# Refining an antibody against a Rugamonas aquatica type III secretion protein

The target is a type III secretion protein from Rugamonas aquatica, possibly just one domain of it. The antibody sits on a mostly helical surface, where aromatic and aliphatic side chains lie among charged ones.

Target sequence: MGMLEQILRVKRHREEKAEMAVASGRSVLAEAARRSELAGVALTQYQQWSAQRERSMYADLCQRVVAPRELQWLREDVASLRETEREKQELLAKAELQREQAEDDLREARNRLALAVRTRQKFIELVAAEDDLLRHESERGDEIETDDNHVAGRERDNWREHDEP

Starting antibody Fv: VH: QVQLQQPGAELVKPGASVKLSCKASGYIFTFYDIHWVKQRPGRGLEWIGRISPFSGDTKYNEKFKSKATLTVDKPSSTAYMQLSSLTSEDSAVYYCARPGPIGPHSIGYWGQGTTLTVSS VL: QAVVTQESALTTSPGETVTLTCRSSTGAVTEGNYANWVQEKPDHLFTGLIGGTSIRFPGVPARFSGSLIGDKAALTITGAQTEDEAIYFCALLYSDSWVFGGGTKLTVL

Computed backbone of the complex, before any changes:
């Protein structure tokens, strides 16, 4: 009697912990998705600005006689534009990987919650079946029962999801 | 190498005007705005404004609109800031600065500053 | 009128990681504020470190990185060195006008 109820309390605690993990995973995914979108916008805006900047620099130089040293300075500036674009591409790639990891972690947390829900439901059904058996034995007064209590069942999810900081 | 050369010091009297210079070298002068920044001891930095050497367009911090006038001389690759009606509150170090090559809106390369002293 | 706020002073040790922050009075700092970080060393020697929130200027050591953390712009020095002892200013762009923070004096002991 008290053993099954204590086990059920442990299963309820594990379900609550799994619900908190799903809430945390949703929060982490939301932030990772936001960061990925911002990095994508930043890259696109930089590419547009960089292309316009380069066109403007060439257009200025086409209007006049240009010293060889000025052409070298232009090449250095363009190289800096290319390097900065590459760095923003890398930042986007990292943000996308972090979003993918957060999606996978949330999927795993949801699977663990589903298992915890089914497991707790099984023990709820086991406790109910044992209570019915004990009531049946009391009503008959002649049934001797020993240690074989076998019930199949599944836990039901009945907890709220929570974000964890 | 990118350099912004400023005179080390200027001494002027109250009520006068002064024209601070910033000579640019090591890059194409018309490609980058020139910014001006004021530093008073213990008071941090104040942005004064910027000027485009290409177009002459300016933008000023409202606090400095009646105090500072920004100009450029393209042939000499020199930017100027004139400060009028000088008072002791104008005593400060004044820097010119240029954006880096890395993107819009930056303040990357700095002159060594001109120390302006307004004293009778 | 926008006010940009920085820690007045921070102390770190060689090899430690330290983070300086830059807060806007108008709300969260975004990429649209183009956060810049500038280092001042003795004798008014100013060097730009970071522009556009996270982009190092050419020649700036990799130990300097910029980011947005929560509502603030941040400058992180990973593996601080004694030569990093300086005053660090952030600057934020508001409608084509720059506003500087009060500066953070970083001491490396």
């Amino acid at each position: 009697m008290g053993m099954l109820e204590q086990i059920l309390r442990v299963k309820r605690h594990r379900e609550e912990k799994a619900e908190m993990a799903v809430a945390s995973g949703r929060s982490v995914l939301a932030e990772a998705a936001r960061r990925s979108e911002l990095a994508g916008v930043a890259l696109t805006q930089y590419q547009q600005w960089s292309a316009q900047r380069e066109r403007s620099m060439y257009a200025d130089l086409c209007q006049r006689v240009v010293a060889p040293r000025e052409l070298q300075w232009l090449r250095e500036d363009v190289a800096s534009l290319r390097e900065t674009e590459r760095e923003k591409q890398e930042l986007l790639a990292k943000a996308e990987l972090q979003r993918e990891q957060a999606e996978d972690d949330l999927r795993e947390a949801r699977n663990r919650l589903a298992l915890a829900v089914r497991t707790r439901q099984k023990f709820i059904e086991l406790v109910a079946a044992e209570d019915d058996l004990l009531r049946h034995e009391s009503e008959r007064g002649d049934e001797i029962e020993t240690d074989d209590n076998h019930v199949a069942g599944r836990e039901r999810d009945n907890w709220r999801e929570h974000d964890e900081p | 190498q990118v350099q912004l050369q400023q005179p080390g010091a200027e001494l002027v009297k109250p009520g006068a005007s002064v024209k601070l210079s910033c000579k640019a070298s090591g890059y194409i002068f018309t490609f980058y705005d020139i910014h001006w920044v004021k530093q008073r001891p213990g008071r941090g930095l104040e942005w004064i404004g910027r000027i485009s050497p290409f177009s002459g367009d300016t933008k000023y911090n409202e606090k400095f609109k009646s105090k500072a006038t920004l100009t450029v001389d393209k042939p000499s690759s020199t930017a100027y800031m004139q400060l009028s009606s000088l008072t002791s509150e104008d005593s400060a170090v004044y820097y010119c600065a240029r954006p880096g090559p890395i993107g819009p809106h930056s303040i990357g390369y700095w002159g060594q500053g001109t120390t302006l002293t307004v004293s009778s | 009128q926008a006010v940009v706020t920085q820690e007045s002073a921070l102390t770190t040790s060689p090899g430690e990681t330290v983070t300086l922050t830059c807060r806007s009075s108008t709300g969260a700092v975004t990429e649209g504020n183009y956060a810049n970080w500038v280092q001042e060393k003795p004798d008014h020697l100013f060097t730009g470190l970071i522009g556009g929130t996270s982009i190092r200027f050419p020649g700036v050591p990799a130990r300097f990185s910029g980011s947005l953390i929560g509502d603030k712009a941040a400058l992180t020095i990973t593996g601080a060195q004694t030569e990093d002892e300086a005053i660090y200013f952030c600057a934020l762009l508001y409608s084509d006008s720059w506003v500087f923070g009060g500066g953070t004096k970083l001491t490396v002991l």

HC and LC mark the antibody's heavy and light chain residues, numbered sequentially along each chain, and unmarked residues belong to the target. Every structure and binding change here comes from computer prediction rather than experiment.

## HC Ile28 to Thr, Tyr32 to His and Pro101 to Ala

In CDR-H1, HC Ile28 rests against Leu61 and Glu70, and HC Tyr32 hydrogen bonds to Asp77. HC Pro101, in CDR-H3, leans on Ser80. With Thr, His and Ala in their places, the design ranks lower than the start. HC His32 bonds to both Arg53 and Asp77, but the other replacements only graze the target, so lost packing may outweigh the polar gain.

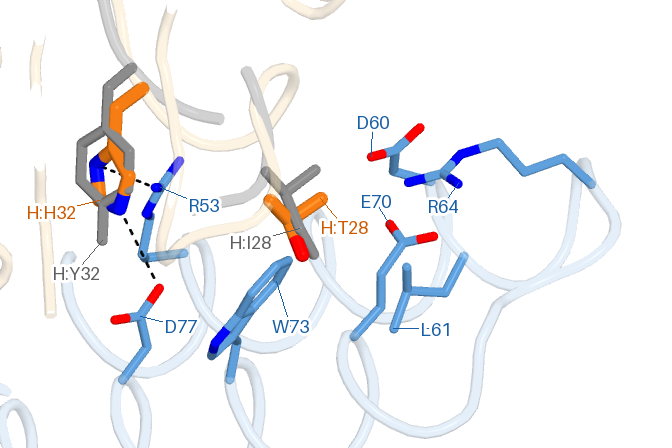
HC Ile28 to Thr and Tyr32 to His near Arg53, Leu61, Glu70 and Asp77, with old side chains gray, new ones orange and target residues blue. Each close-up shows one of several predicted models, with close polar atoms joined by dashes; the text counts only contacts that most of the models share.

## HC Phe31 to Tyr

HC Phe31 lies against Met57, Asp60 and Leu61, while its backbone bonds to Arg53. Adding a hydroxyl gives a design predicted to bind more weakly. The complex is too uncertain to show why.

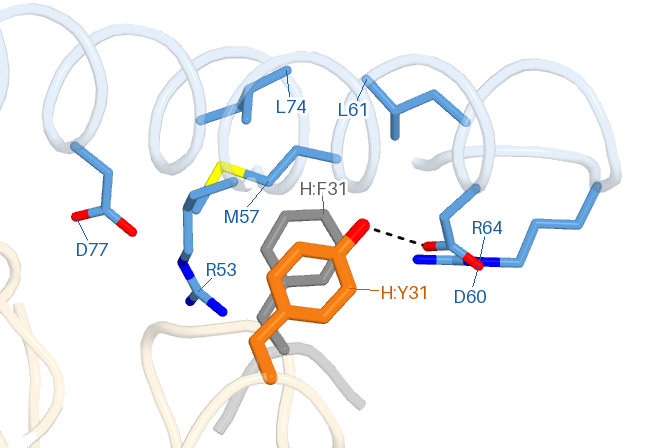
HC Phe31 to Tyr beside Arg53, Met57, Asp60 and Leu61.

## HC Tyr27 to Arg, HC Gly103 to Pro and LC Pro58 to Tyr

All three original residues are peripheral: HC Tyr27 brushes Trp73, HC Gly103 skims Tyr46 and Trp49, and LC Pro58 just reaches Ser80. The combination ranks lower and has no reliable placement. Adding or removing proline can reshape a loop, though no single substitution can be blamed.

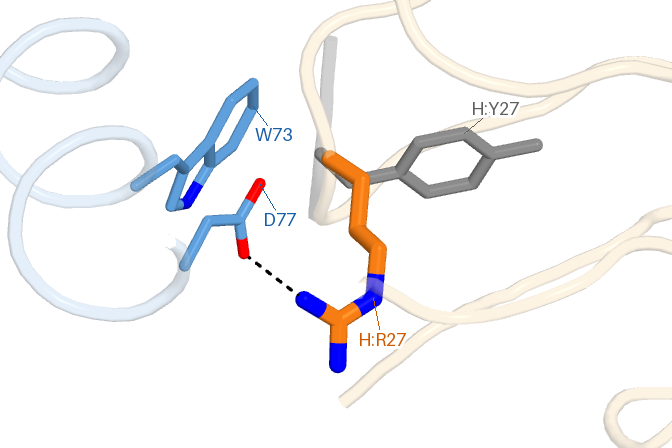
HC Tyr27 to Arg near Trp73 and Asp77.

## HC Tyr27 to Lys

Here only the ring that brushes Trp73 is replaced. Predicted binding falls sharply, and the antibody finds no dependable position. So light a contact hardly explains this, and the tyrosine may instead support the shape of CDR-H1.

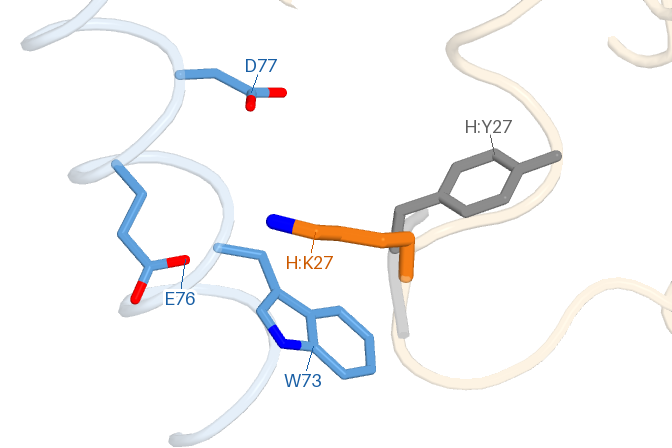
HC Tyr27 to Lys, overlaid on the earlier design's pose, near Trp73, Glu76 and Asp77.

## LC Ile55 to Asn

LC Ile55, in CDR-L2, presses against Thr84 and Lys88. With a similarly sized but polar Asn, the antibody is predicted to bind more tightly, and this becomes the best design so far.

LC Asn55 stays against Thr84 and adds a hydrogen bond to Lys88. Next door, LC Arg56 forms a salt bridge with Glu87. HC Pro101 also meets Asp77, although HC Ile102 loses its backbone bond to Tyr46. An amide probably suits this charged patch better than a hydrocarbon does.

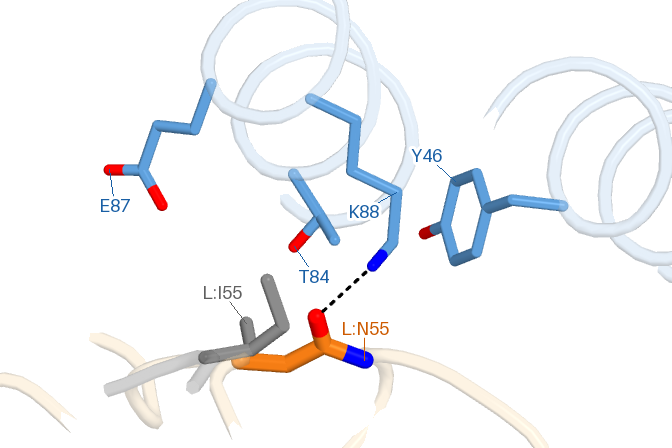
LC Ile55 to Asn beside Thr84, Glu87 and Lys88.

## HC Gly26 to Leu, Phe54 to Tyr and Pro104 to Trp

The backbone of HC Gly26 bonds to Trp73, HC Phe54 grazes Asp60, and HC Pro104 sits against Trp49. Enlarging all three yields a design that ranks far below the best design so far. Each new side chain lies against the same partner, but the bond to Trp73 disappears, the antibody shifts, and LC Asn55 loses Thr84 and Lys88. The added bulk may displace contacts elsewhere.

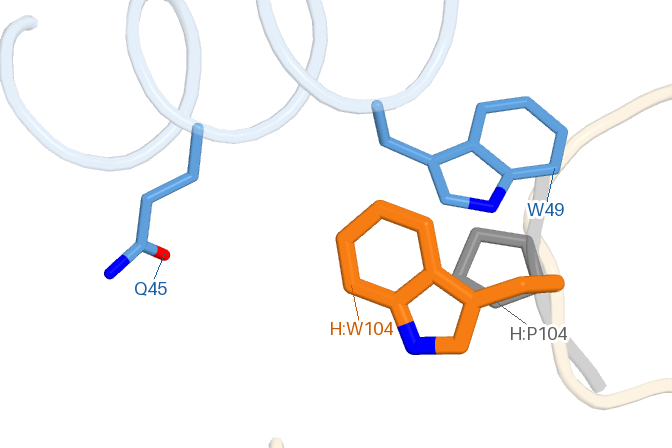
HC Pro104 to Trp beside Gln45 and Trp49.

## HC Tyr32 to Trp, HC Pro101 to Lys and LC Ser54 to Glu

HC Tyr32 bonds to Asp77, HC Pro101 contacts Asp77 and Ser80, and LC Ser54 skims Lys88. After these substitutions, predicted binding is much weaker.

HC Lys101 makes a salt bridge with Asp77, but HC Trp32 leaves that residue for Trp49, and LC Glu54 finds no lasting partner. Despite other heavy chain gains, the bridge from LC Arg56 to Glu87 is lost. A new charge pair does not guarantee a better interface overall.

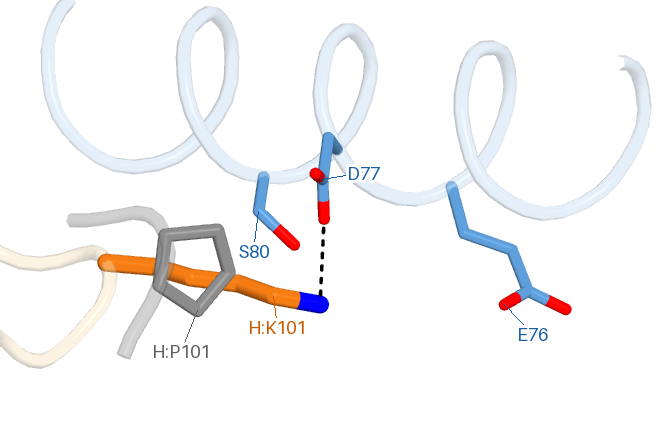
HC Pro101 to Lys near Glu76, Asp77 and Ser80.

## HC Ile28 to Leu, Ile102 to Lys and Gly103 to Leu

HC Ile28 now rests on Glu70. HC Ile102 and HC Gly103 lightly touch Tyr46 and Trp49, with the isoleucine also grazing Thr84. The altered design ranks far lower, with no trustworthy pose. Charge and bulk in CDR-H3 could be responsible, but the effects cannot be separated.

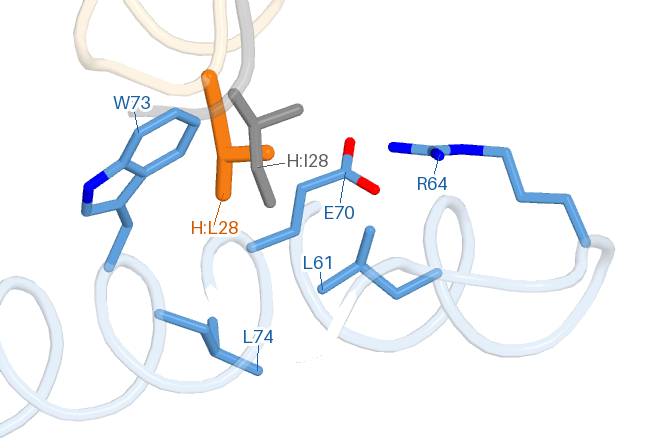
HC Ile28 to Leu near Leu61, Glu70 and Trp73.

## HC Ile102 to Val

This substitution trims a carbon from the side chain that skims Tyr46, Trp49 and Thr84. The ranking is essentially unchanged, and Ile is retained. HC Val102 settles against Ser80, Leu81 and Thr84, while LC Asn55 slips off Thr84, so gain and loss may cancel.

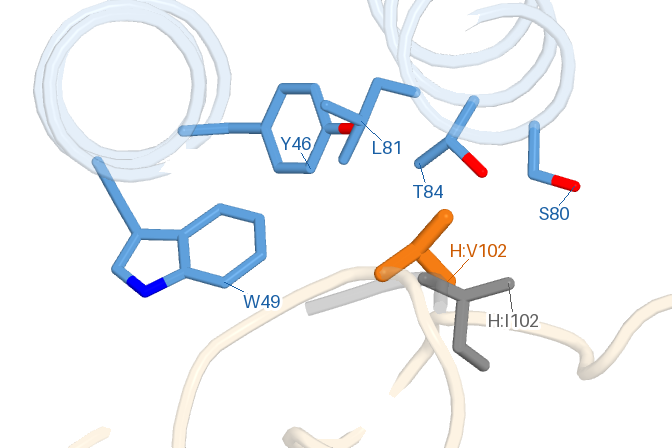
HC Ile102 to Val among Tyr46, Trp49, Ser80, Leu81 and Thr84.

## LC Arg56 to Lys

LC Arg56 pairs with Glu87, and Lys preserves its positive charge. The design is predicted to bind more weakly. LC Lys56 holds no steady contact, and LC Asn55 leaves Thr84. Arginine's longer reach and broad guanidinium group probably matter as well as its charge.

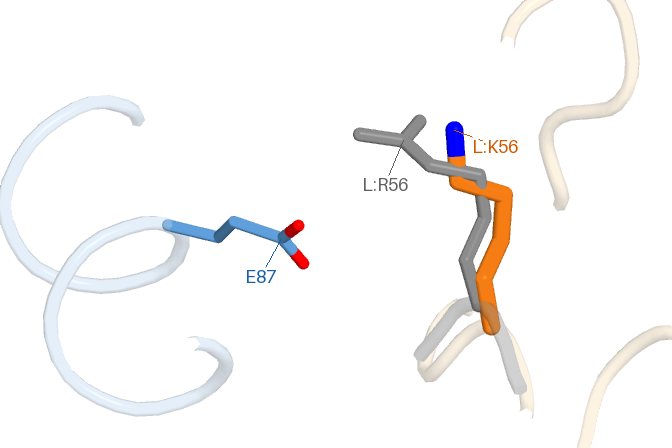
LC Arg56 to Lys near Glu87.

## HC Ile28 to Lys

A positive side chain replaces the branched hydrocarbon lying against the acidic Glu70. This design ranks much lower and cannot be placed with confidence. The position may need isoleucine's shape more than a complementary charge, a reading consistent with the earlier Thr and Leu combinations.

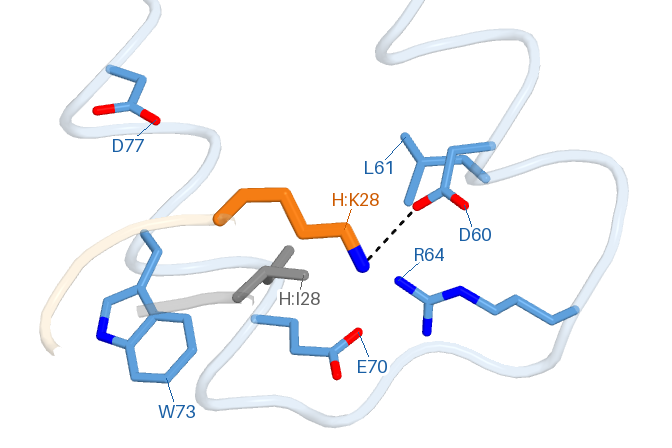
HC Ile28 to Lys near Asp60, Leu61, Arg64, Glu70 and Trp73.

## HC Tyr27 to Thr, HC Tyr32 to Arg and LC Asn55 to Ser

HC Tyr27 brushes Trp73, HC Tyr32 bonds to Asp77, and LC Asn55 engages Thr84 and Lys88. Replacing them together greatly weakens predicted binding and leaves the pose unresolved. Both chains give up a hydrogen-bonding residue at once, so the cause is unclear.

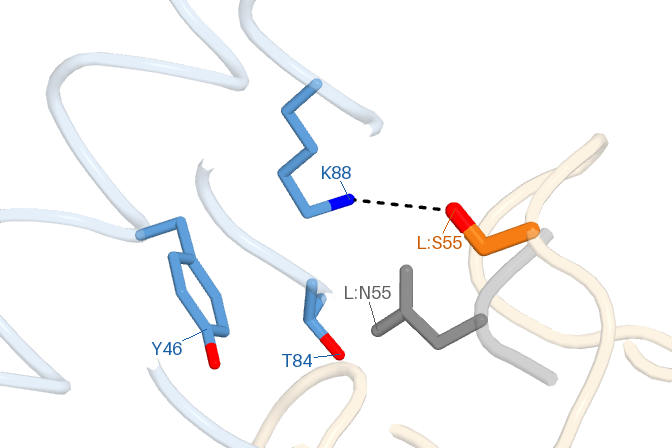
LC Asn55 to Ser near Tyr46, Thr84 and Lys88.

## HC Ile102 to Tyr

An aromatic ring takes over from the isoleucine that grazes Tyr46, Trp49 and Thr84. The result ranks far lower. HC Tyr102 contacts Thr84 and bonds to Tyr46 through its backbone, and HC Thr30 gains a bond to Asp60. However, HC Gly26 loses its bond to Trp73, LC Asn55 leaves Thr84, and the Glu87 salt bridge breaks. A ring here seems to unsettle both ends of the interface.

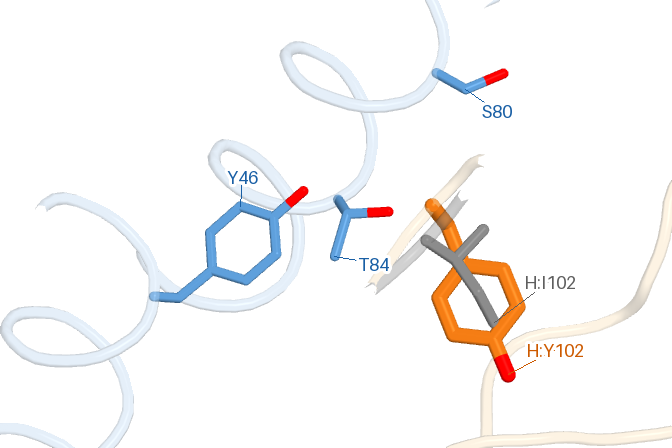
HC Ile102 to Tyr beside Tyr46, Ser80 and Thr84.

## HC Gly103 to Met

HC Gly103 passes close to Tyr46 and Trp49. Giving it a long side chain weakens predicted binding. HC Met103 only skims Trp49, and while HC Ile102 regains its backbone bond to Tyr46, HC Pro101 comes off Ser80. The loop may depend on glycine's flexibility.

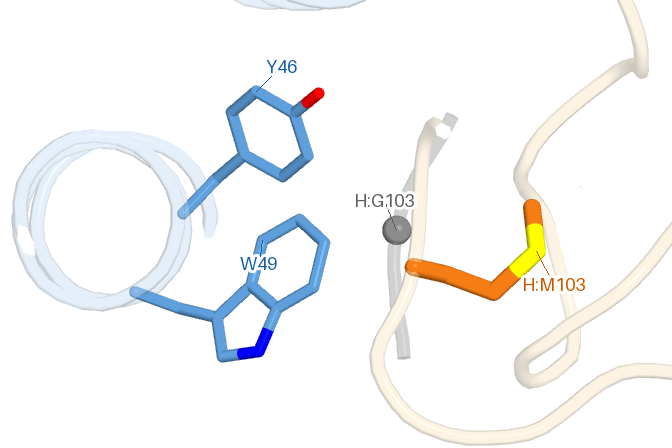
HC Gly103 to Met near Tyr46 and Trp49.

## HC Phe31 to Tyr, HC Pro101 to Met and LC Gly32 to Ser

HC Phe31 covers Met57, Asp60 and Leu61, HC Pro101 meets Asp77 and Ser80, and LC Gly32 has no stable target contact. Together, these substitutions are predicted to bind more tightly, and all are carried forward in the new best design so far.

HC Tyr31 keeps the backbone bond to Arg53, stays against Met57 and Asp60, and adds hydrogen bonds to Asp60 and the Met57 backbone. HC Met101 spreads across Arg53, Met57, Asp77 and Leu81, and its backbone, now able to donate a hydrogen bond, links to Ser80. LC Ser32 still has no steady partner.

The credit cannot be divided. HC Tyr31 alone ranked lower in the starting antibody, so any benefit from it seems to depend on the other substitutions present.

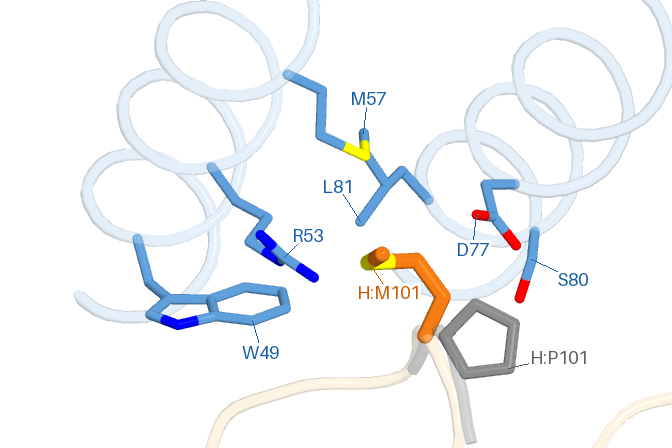
HC Pro101 to Met among Arg53, Met57, Asp77, Ser80 and Leu81.

## HC Met101 to Val

Short, branched Val replaces the chain stretching from Arg53 and Met57 to Leu81. The ranking drops steeply. HC Val101 retains only Asp77 and Leu81, and although HC Ile102 settles on Thr84, LC Asn55 leaves it. In this background, methionine's reach appears important for spanning the site.

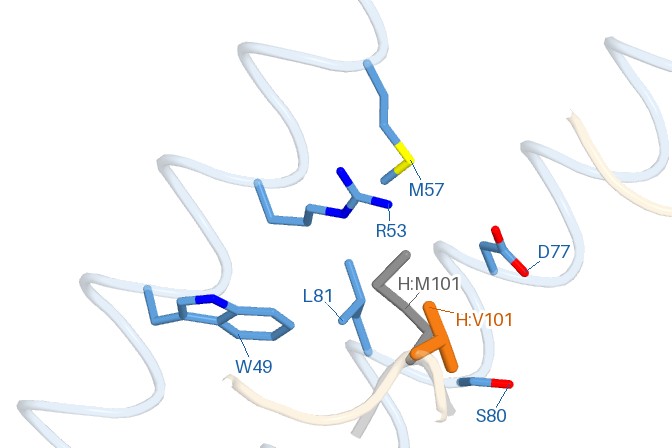
HC Met101 to Val among Arg53, Met57, Asp77, Ser80 and Leu81.

## HC Gly26 to Asn, HC Tyr31 to Arg and LC Asn55 to Gln

These positions hydrogen bond to Trp73, to the patch around Asp60, and to Lys88, respectively. Changing them all gives much weaker predicted binding and no credible pose. The replacements are all polar, but they may lack the geometry those bonds require.

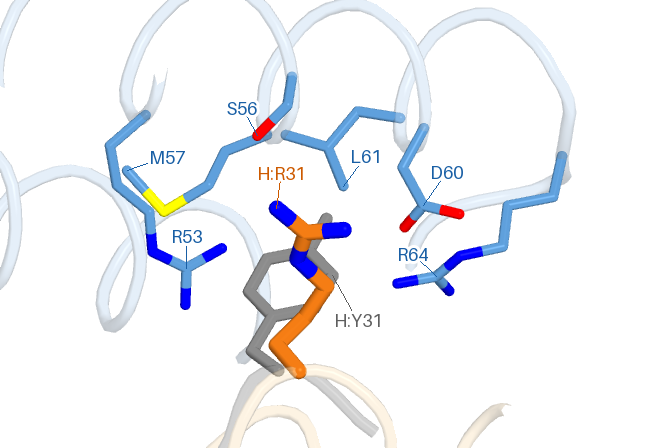
HC Tyr31 to Arg, overlaid on the earlier design's pose, near Arg53, Met57, Asp60 and Leu61.

## The resulting antibody

The best design overall carries HC Phe31 to Tyr, HC Pro101 to Met, LC Gly32 to Ser and LC Ile55 to Asn. It ranks far above the start, and its modelled interface is moderately confident.

Final sequence: VH: QVQLQQPGAELVKPGASVKLSCKASGYIFTYYDIHWVKQRPGRGLEWIGRISPFSGDTKYNEKFKSKATLTVDKPSSTAYMQLSSLTSEDSAVYYCARPGMIGPHSIGYWGQGTTLTVSS VL: QAVVTQESALTTSPGETVTLTCRSSTGAVTESNYANWVQEKPDHLFTGLIGGTSNRFPGVPARFSGSLIGDKAALTITGAQTEDEAIYFCALLYSDSWVFGGGTKLTVL

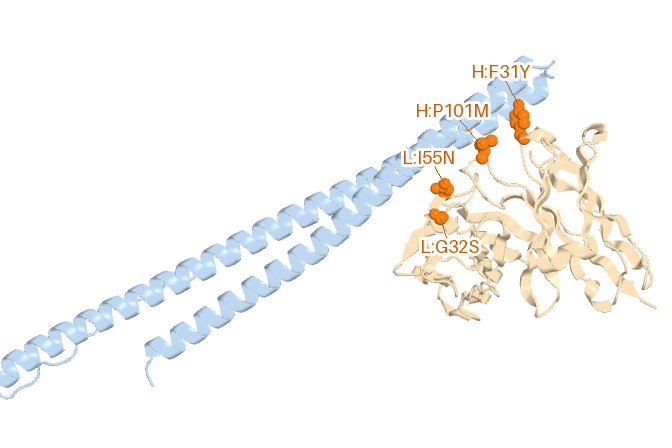
The final complex, with the target pale blue, the antibody pale orange and the side chains that differ from the start as orange spheres.

## What this target wants from a binder

At the center, the predictions favor a long, flexible, uncharged side chain at HC 101, with Met reaching from Met57 to Leu81. Tyr at HC 31 bonds to Asp60 in that setting, and Tyr at HC 32 holds Asp77. HC Gly26, HC Ile28 and HC Pro104 add contacts with Trp73, Glu70 and Trp49. On the light chain, the charged patch favors Asn at LC 55 for Lys88 and Arg at LC 56 for Glu87.

The predictions argue against Lys at HC 27, HC 28 or LC 56, against shortening HC Met101 to Val, and against added bulk at HC 102 or HC 103. Ile or Val suits HC 102, and Gly is best kept at HC 103. Be wary of substitutions that gain a local contact while loosening those elsewhere.